# Mutating a helical minibinder against a Fiersviridae coat protein

A tryptophan lies exposed on a strand of the Fiersviridae coat protein, with glycines to one side and an arginine to the other. This protein is our target, and a 64-residue minibinder lays two helices across that region. Every structure and binding effect described here is predicted by computation, not measured.

Target sequence: MSQQADITLNTVVYSSGGTSNGVTVWWNRAAGFAAGFSKLWQTFTQPKTGTQLKLVYQIELPTVATVDTNQFAAGDLMRTSTVQVSAFLAEGSTAAERTDLYLRLKDLVATVAFQAAFKDLNPVYG

Starting binder: DDDEDDKEDQLKYHIALLEIIVEEIEENIENGGSEEEFKELIEMFIFEAKQLIKFLQEMKEEQQ

This is the structural model for those sequences.
Amino acid sequence: MSQQADITLNTVVYSSGGTSNGVTVWWNRAAGFAAGFSKLWQTFTQPKTGTQLKLVYQIELPTVATVDTNQFAAGDLMRTSTVQVSAFLAEGSTAAERTDLYLRLKDLVATVAFQAAFKDLNPVYG
Amino acid sequence: DDDEDDKEDQLKYHIALLEIIVEEIEENIENGGSEEEFKELIEMFIFEAKQLIKFLQEMKEEQQ
């Protein structure tokens, strides 16, 4: 078990918030009000069924209006987007097996196909 | 069931966030923090408590 430290994601610093109820939280409070805070959180548990360990990371990203529009006043929460990574890791797996799986995940998110689907909402179709 | 495990994780997160905010409020009181900092922490608590309530209402509706 490692000590929590701040995490920087895409130049944004997420400050350590601590661990409570089995969940570790980081947040960026640059917005200055709660609705505008971005959160990153982690759990590491054993599901009720099976022999796997579950690792979850989730990023919550709010979008706040910066200027008055027809729909929103400046400062209003417009929407929240989330990304979740869930990994089910066999209890008997080796570090080499988990490293291989991590590297495949890293390569997946770097592909042109994944980025087009995620950034441009243009998924691959067969 | 995987869907129930995901909801359990989300619930744990909502509770953890509120507990962390309460700890910050207690530290502010003990350390004599400013009234402005205290007010901000209360607003954070209220906002996140509303998110938990919304989450619980959604779970209740899905059980129907």

The tryptophan is target W27, and a second, W41, sits on a nearby strand. Each round mutates the baseline, meaning the best design so far.

## Round 1: D9W

Binder D9, in helix 1, rests against target W41 and forms a salt bridge with target K54. There is reason to expect that D9W makes binding far weaker. The mutant cannot be placed reliably on the target, so there are no new contacts to interpret. Lost charge and added bulk are both plausible causes.

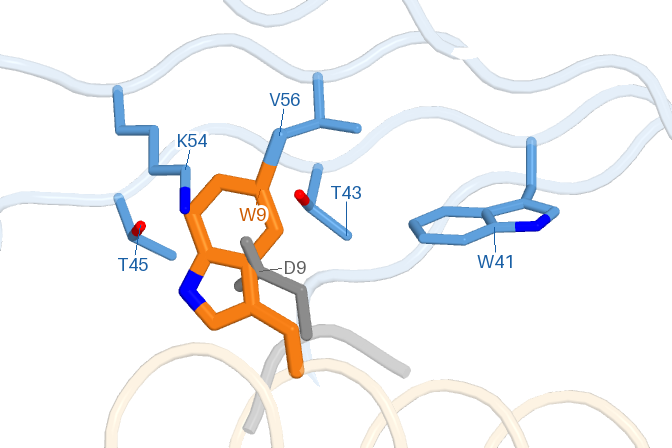
D9W near target W41 and K54, with the old side chain gray, the new one orange and target residues blue. Here and below, any dashes link polar atoms that lie close in one sampled model; some don't hold up in repeat predictions, and the text doesn't count them.

## Round 2: A16L

Binder A16, in helix 1, sets its methyl group against target S20 and V23. The predicted effect of A16L on binding is negative. Leucine also reaches target T19 and V25, but binder Q10 and K12 lose their hydrogen bonds to the target. The larger side chain may nudge the helix out of position.

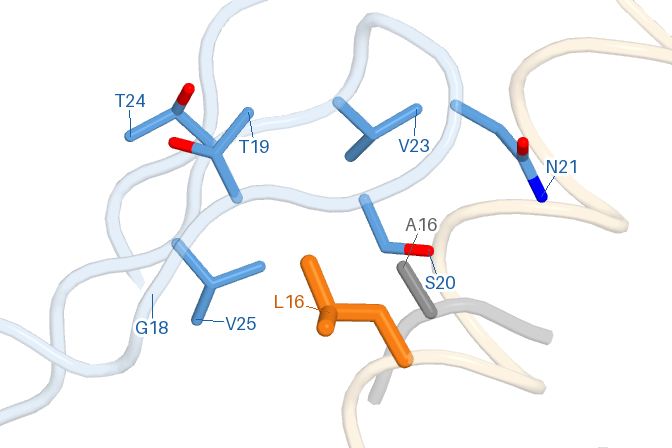
A16L beside target T19, S20, V23 and V25.

## Round 3: L17Y

Binder L17, in helix 1, leans on target W27. If L17Y is engineered into this binder, the target is expected to find it a much looser partner. Tyrosine touches target V25, W27, K39 and W41 and hydrogen-bonds to the backbone of W26 and L40. However, binder Q10, K12 and Y13 each lose a contact, suggesting that the ring fits at its neighbors' expense.

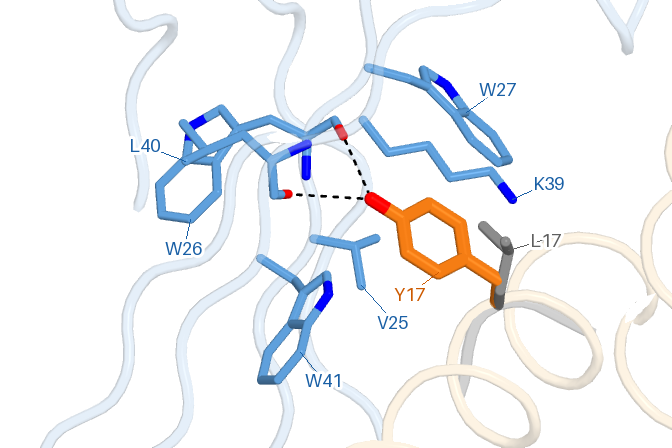
L17Y among target V25, W27, K39 and W41.

## Round 4: L17I

This mutation replaces the same leucine, on target W27, with its isomer. In simulations of the complex, the L17I variant is predicted to bind about as favorably as the baseline. Isoleucine keeps W27 and adds target K39, while binder D6 switches from target K54 to Q84. Either branched aliphatic shape seems to fit, and the baseline keeps leucine.

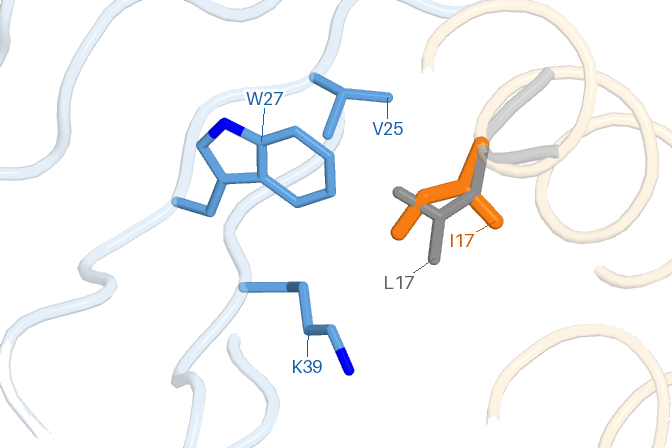
L17I with target V25, W27 and K39.

## Round 5: D9Y

Tyrosine now replaces binder D9, the partner of target W41 and K54. The prediction for D9Y, in summary: a large setback. The ring touches both, adds target V56 and hydrogen-bonds to target T45, but the salt bridges from binder positions 6 and 9 to K54 disappear. Both aromatic substitutions fare badly, so this spot probably prefers a small acid.

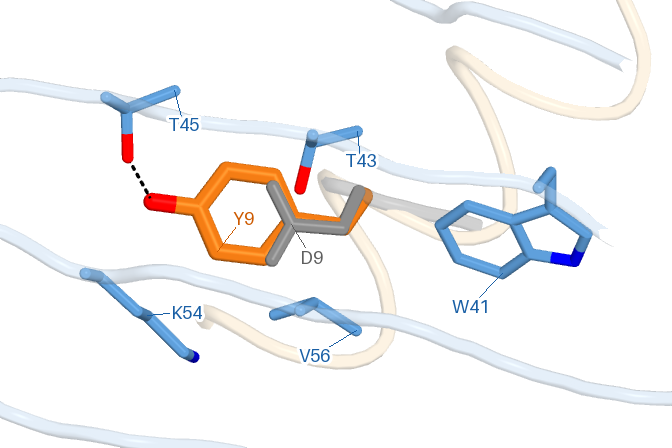
D9Y among target W41, T45, K54 and V56.

## Round 6: L17F

Phenylalanine, a ring without tyrosine's hydroxyl, replaces binder L17 against target W27. We have reason to expect much weaker binding from L17F. The ring leaves W27 for target V25, K39 and W41, while binder D9 and Q10 lose their hold on W41. This points to the ring itself as the likely problem in tyrosine too.

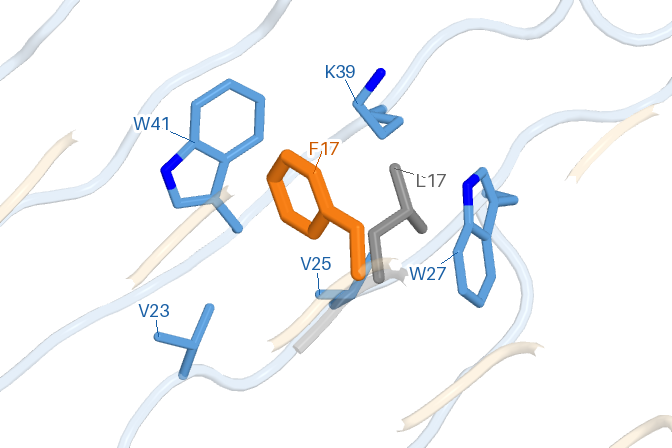
L17F near target V25, W27, K39 and W41.

## Round 7: A16R

A long, positive side chain replaces binder A16 beside target S20 and V23. The computed effect of A16R on binding is negative. Arginine hydrogen-bonds to the backbone of target G17 and touches T19, S20 and V25. Binder Q10, K12 and Y13 lose the same contacts as with leucine, again suggesting crowding.

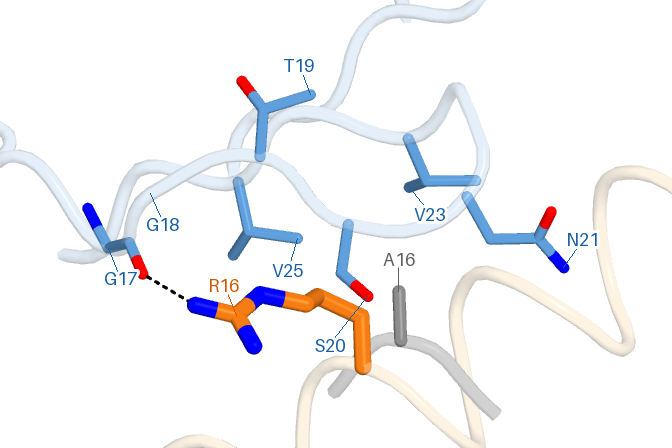
A16R beside target G17, T19, S20 and V25.

## Round 8: A16D

Here a short acid takes the place of binder A16 against target S20 and V23. With A16D built in, the target is predicted to find the binder a far looser partner. No dependable bound arrangement emerges. A carboxylate is costly to strip of water, which may compound the difficulty of fitting anything larger than alanine.

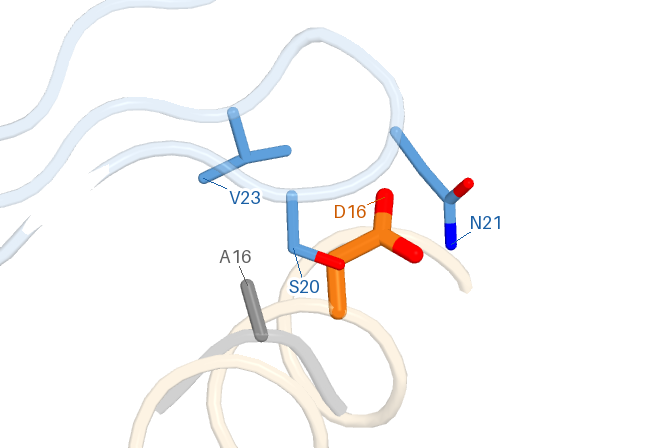
A16D with target S20, N21 and V23.

## Round 9: D6H and K12L

In helix 1, binder D6 forms a salt bridge with target K54, and binder K12 shares a backbone hydrogen bond with target N21. In simulations, the variant with D6H and K12L is predicted to bind less favorably than the baseline. Histidine hydrogen-bonds to target Q84, while leucine only grazes target V23. Losing the two original polar links may be the cost, but their shares cannot be separated.

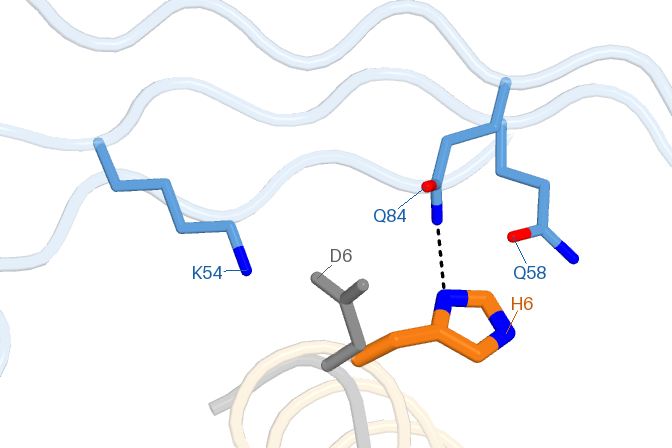
D6H near target K54, Q58 and Q84.

## Round 10: D5S

Binder D5, early in helix 1, lies against P47 in a target loop. The predicted verdict on D5S: a roughly neutral change. Serine hydrogen-bonds to target K54 instead, apparently an even trade. The mutation is not carried forward.

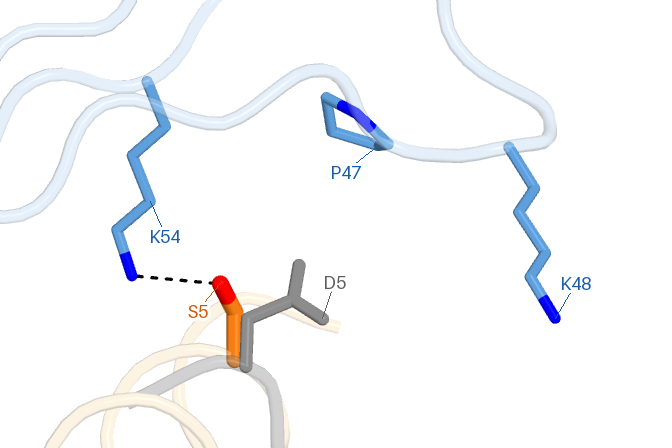
D5S beside target P47, K48 and K54.

## Round 11: D2W and F47G

Binder D2, in helix 1, only brushes target F88, while binder F47, in helix 2, covers target A34 and A35. There is reason to expect that D2W with F47G weakens binding. Tryptophan settles against F88, but glycine makes no lasting contact. Lost packing or a more flexible helix 2 may outweigh the gain, although neither mutation is tested alone.

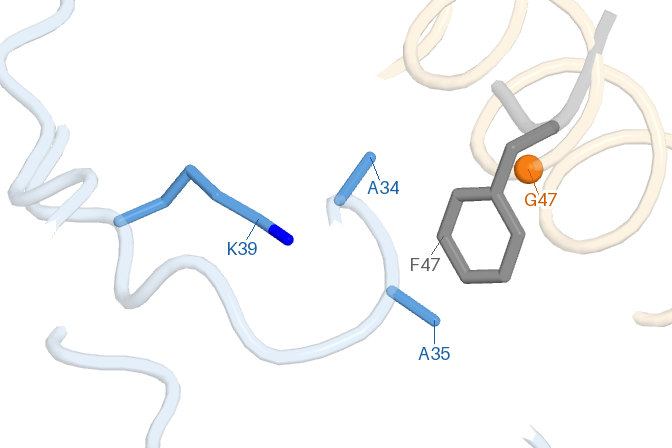
F47G with target A34, A35 and K39.

## Round 12: E19N and E48D

Binder E19, in helix 1, hydrogen-bonds to target S20, and binder E48, in helix 2, pairs with target K39. The modelled effect of E19N with E48D on binding is positive, and both enter the baseline.

Each shorter side chain keeps its partner. Elsewhere, binder E24 moves from target R29 to W27, while binder E37 and E40 gain salt bridges to R29. Shorter links may let the helices sit better, but neither mutation can be credited alone.

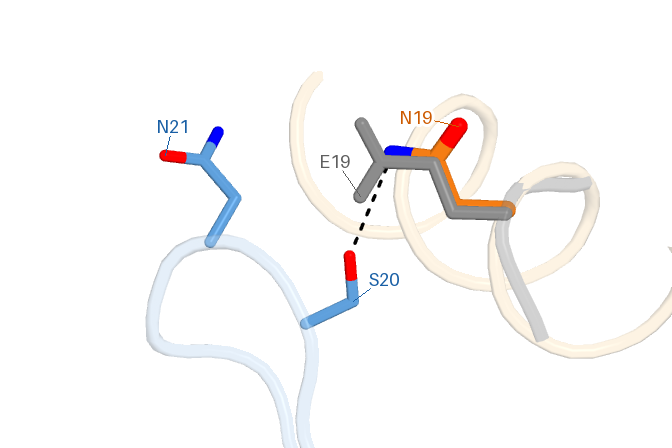
E19N beside target S20 and N21.

## Round 13: L17H

Histidine brings a smaller, polar ring to binder position 17, where leucine meets target W27. If L17H is introduced, the target is expected to find the binder a much looser partner. Its placement is too uncertain to read contacts from. Still, the result agrees with tyrosine and phenylalanine in suggesting that rings suit this position poorly.

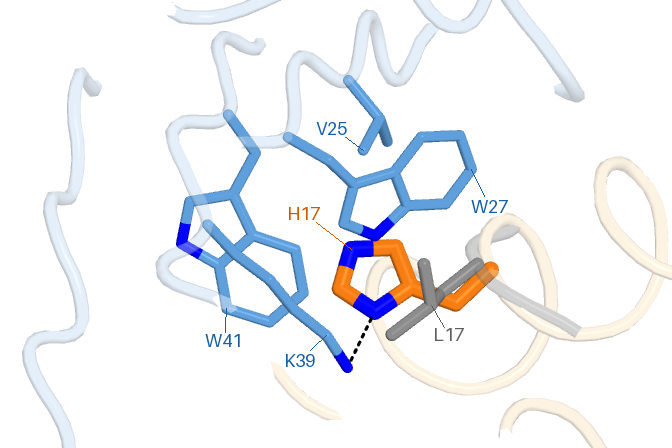
L17H among target V25, W27, K39 and W41.

## Round 14: E37R

Binder E37, in helix 2, now forms a salt bridge with target R29. In the simulated complex, the E37R variant is predicted to bind less favorably than the baseline. The new arginine sits close to R29, so repulsion probably replaces attraction.

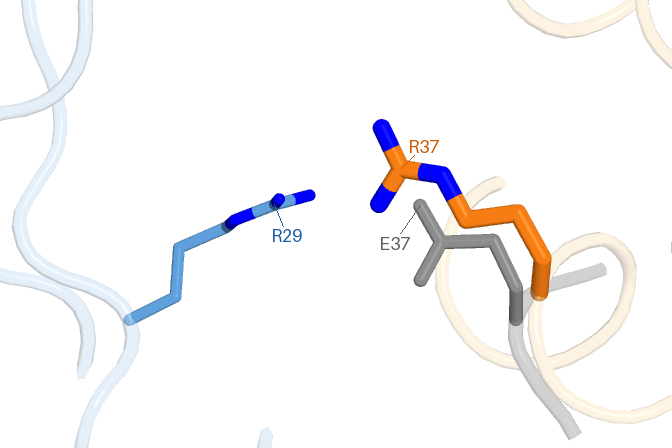
E37R next to target R29.

## Round 15: I20M and I21R

In helix 1, binder I20 spans target G17, G18, S20, V25 and W27, and binder I21 also touches W27. In summary, I20M with I21R is a large predicted setback.

Methionine keeps most of the old contacts. Arginine still touches W27 but brings positive charge near target R29, which loses its salt bridges to binder E37 and E40. That disruption is a likely cause, though methionine may contribute.

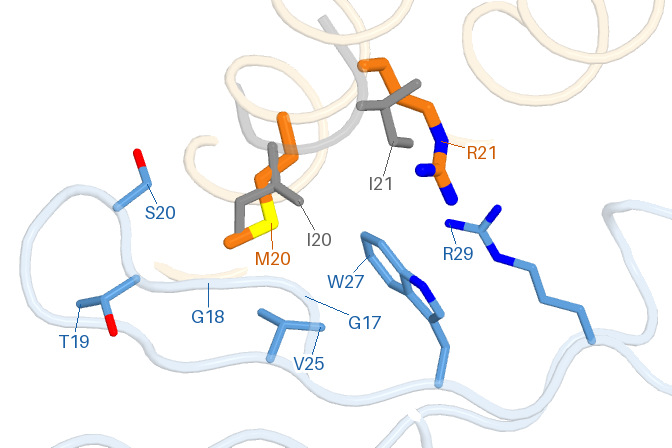
I20M and I21R near target G17, V25, W27 and R29.

## Round 16: E24R

Binder E24, in helix 1, rests against target W27 in the current baseline. There are grounds to expect that E24R makes binding stronger, and it joins E19N and E48D.

Arginine stays on W27, lies against target G17 and hydrogen-bonds to the backbone of S16 and G17. Binder I20 also gains target T19. Arginine's reach and hydrogen-bond donors probably let it use backbone carbonyls that glutamate cannot.

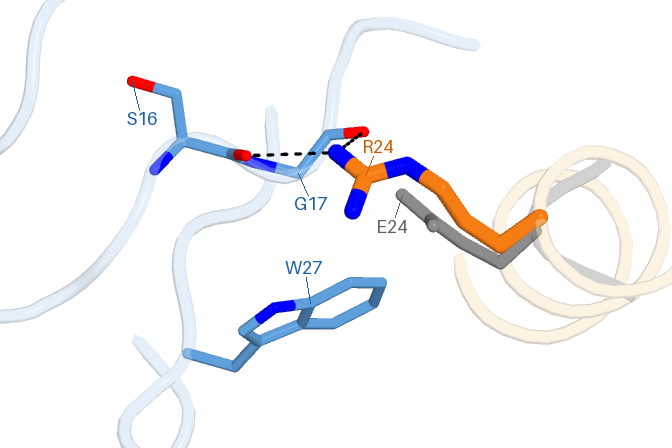
E24R with target S16, G17 and W27.

## Round 17: E37R

Binder E37 still pairs with target R29, and its charge is reversed again, now with binder R24 present. The predicted effect of E37R on binding is negative. Two positive charges again sit together, and binder D9, L17 and R24 each lose a contact. The same repulsion seems to operate in both backgrounds.

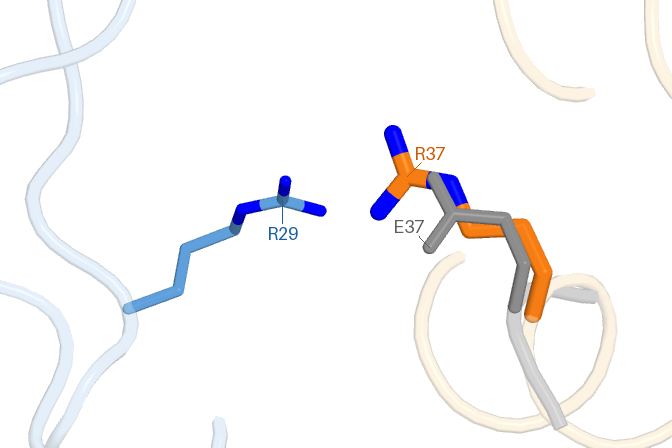
E37R alongside target R29.

## Round 18: E40I

Binder E40, in helix 2, forms a salt bridge with target R29 and touches target F37. If E40I is engineered in, the target is predicted to find the binder a tighter partner, so the mutation is kept.

Isoleucine gives up the salt bridge and nestles against both R29 and F37. A nonpolar side chain plausibly suits the phenyl ring and arginine's hydrocarbon stem, while binder E37 still supplies a countercharge.

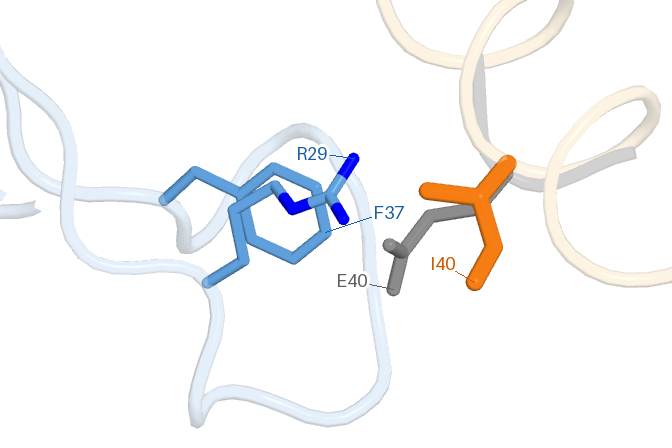
E40I beside target R29 and F37.

## The resulting design and what the target wants

The best design carries E19N, E24R, E40I and E48D. It is predicted to bind far better than the start, and its interface is modelled with confidence.

Final binder: DDDEDDKEDQLKYHIALLNIIVERIEENIENGGSEEEFKILIEMFIFDAKQLIKFLQEMKEEQQ

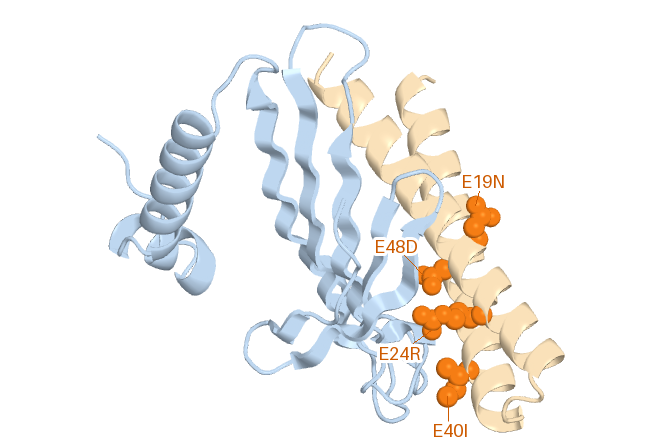
The whole final complex, with the target pale blue, the binder pale orange and side chains that differ from the start as orange spheres.

Along helix 1, the predictions favor side chains that fit closely against the target's strands: aspartate at 9 for target K54 and W41, alanine at 16 against S20 and V23, and leucine or isoleucine at 17 on W27. Arginine is favored at 24, where it reaches the backbone of target S16 and G17. Binder Q10 and Y13 also engage target W41, and binder I20 covers W27 and its neighbors, though none is tested individually.

On helix 2, the predictions favor an acid at 37 for target R29 and isoleucine at 40 against R29 and F37, with binder M44 and F47 extending the nonpolar surface. Binder N19 and D48 are favored as a pair, serving target S20 and K39 respectively.

The predictions argue against aromatic rings at 9 or 17, side chains larger than alanine at 16, and positive charge close to target R29. They also caution against adding contacts at one position when doing so unseats its neighbors.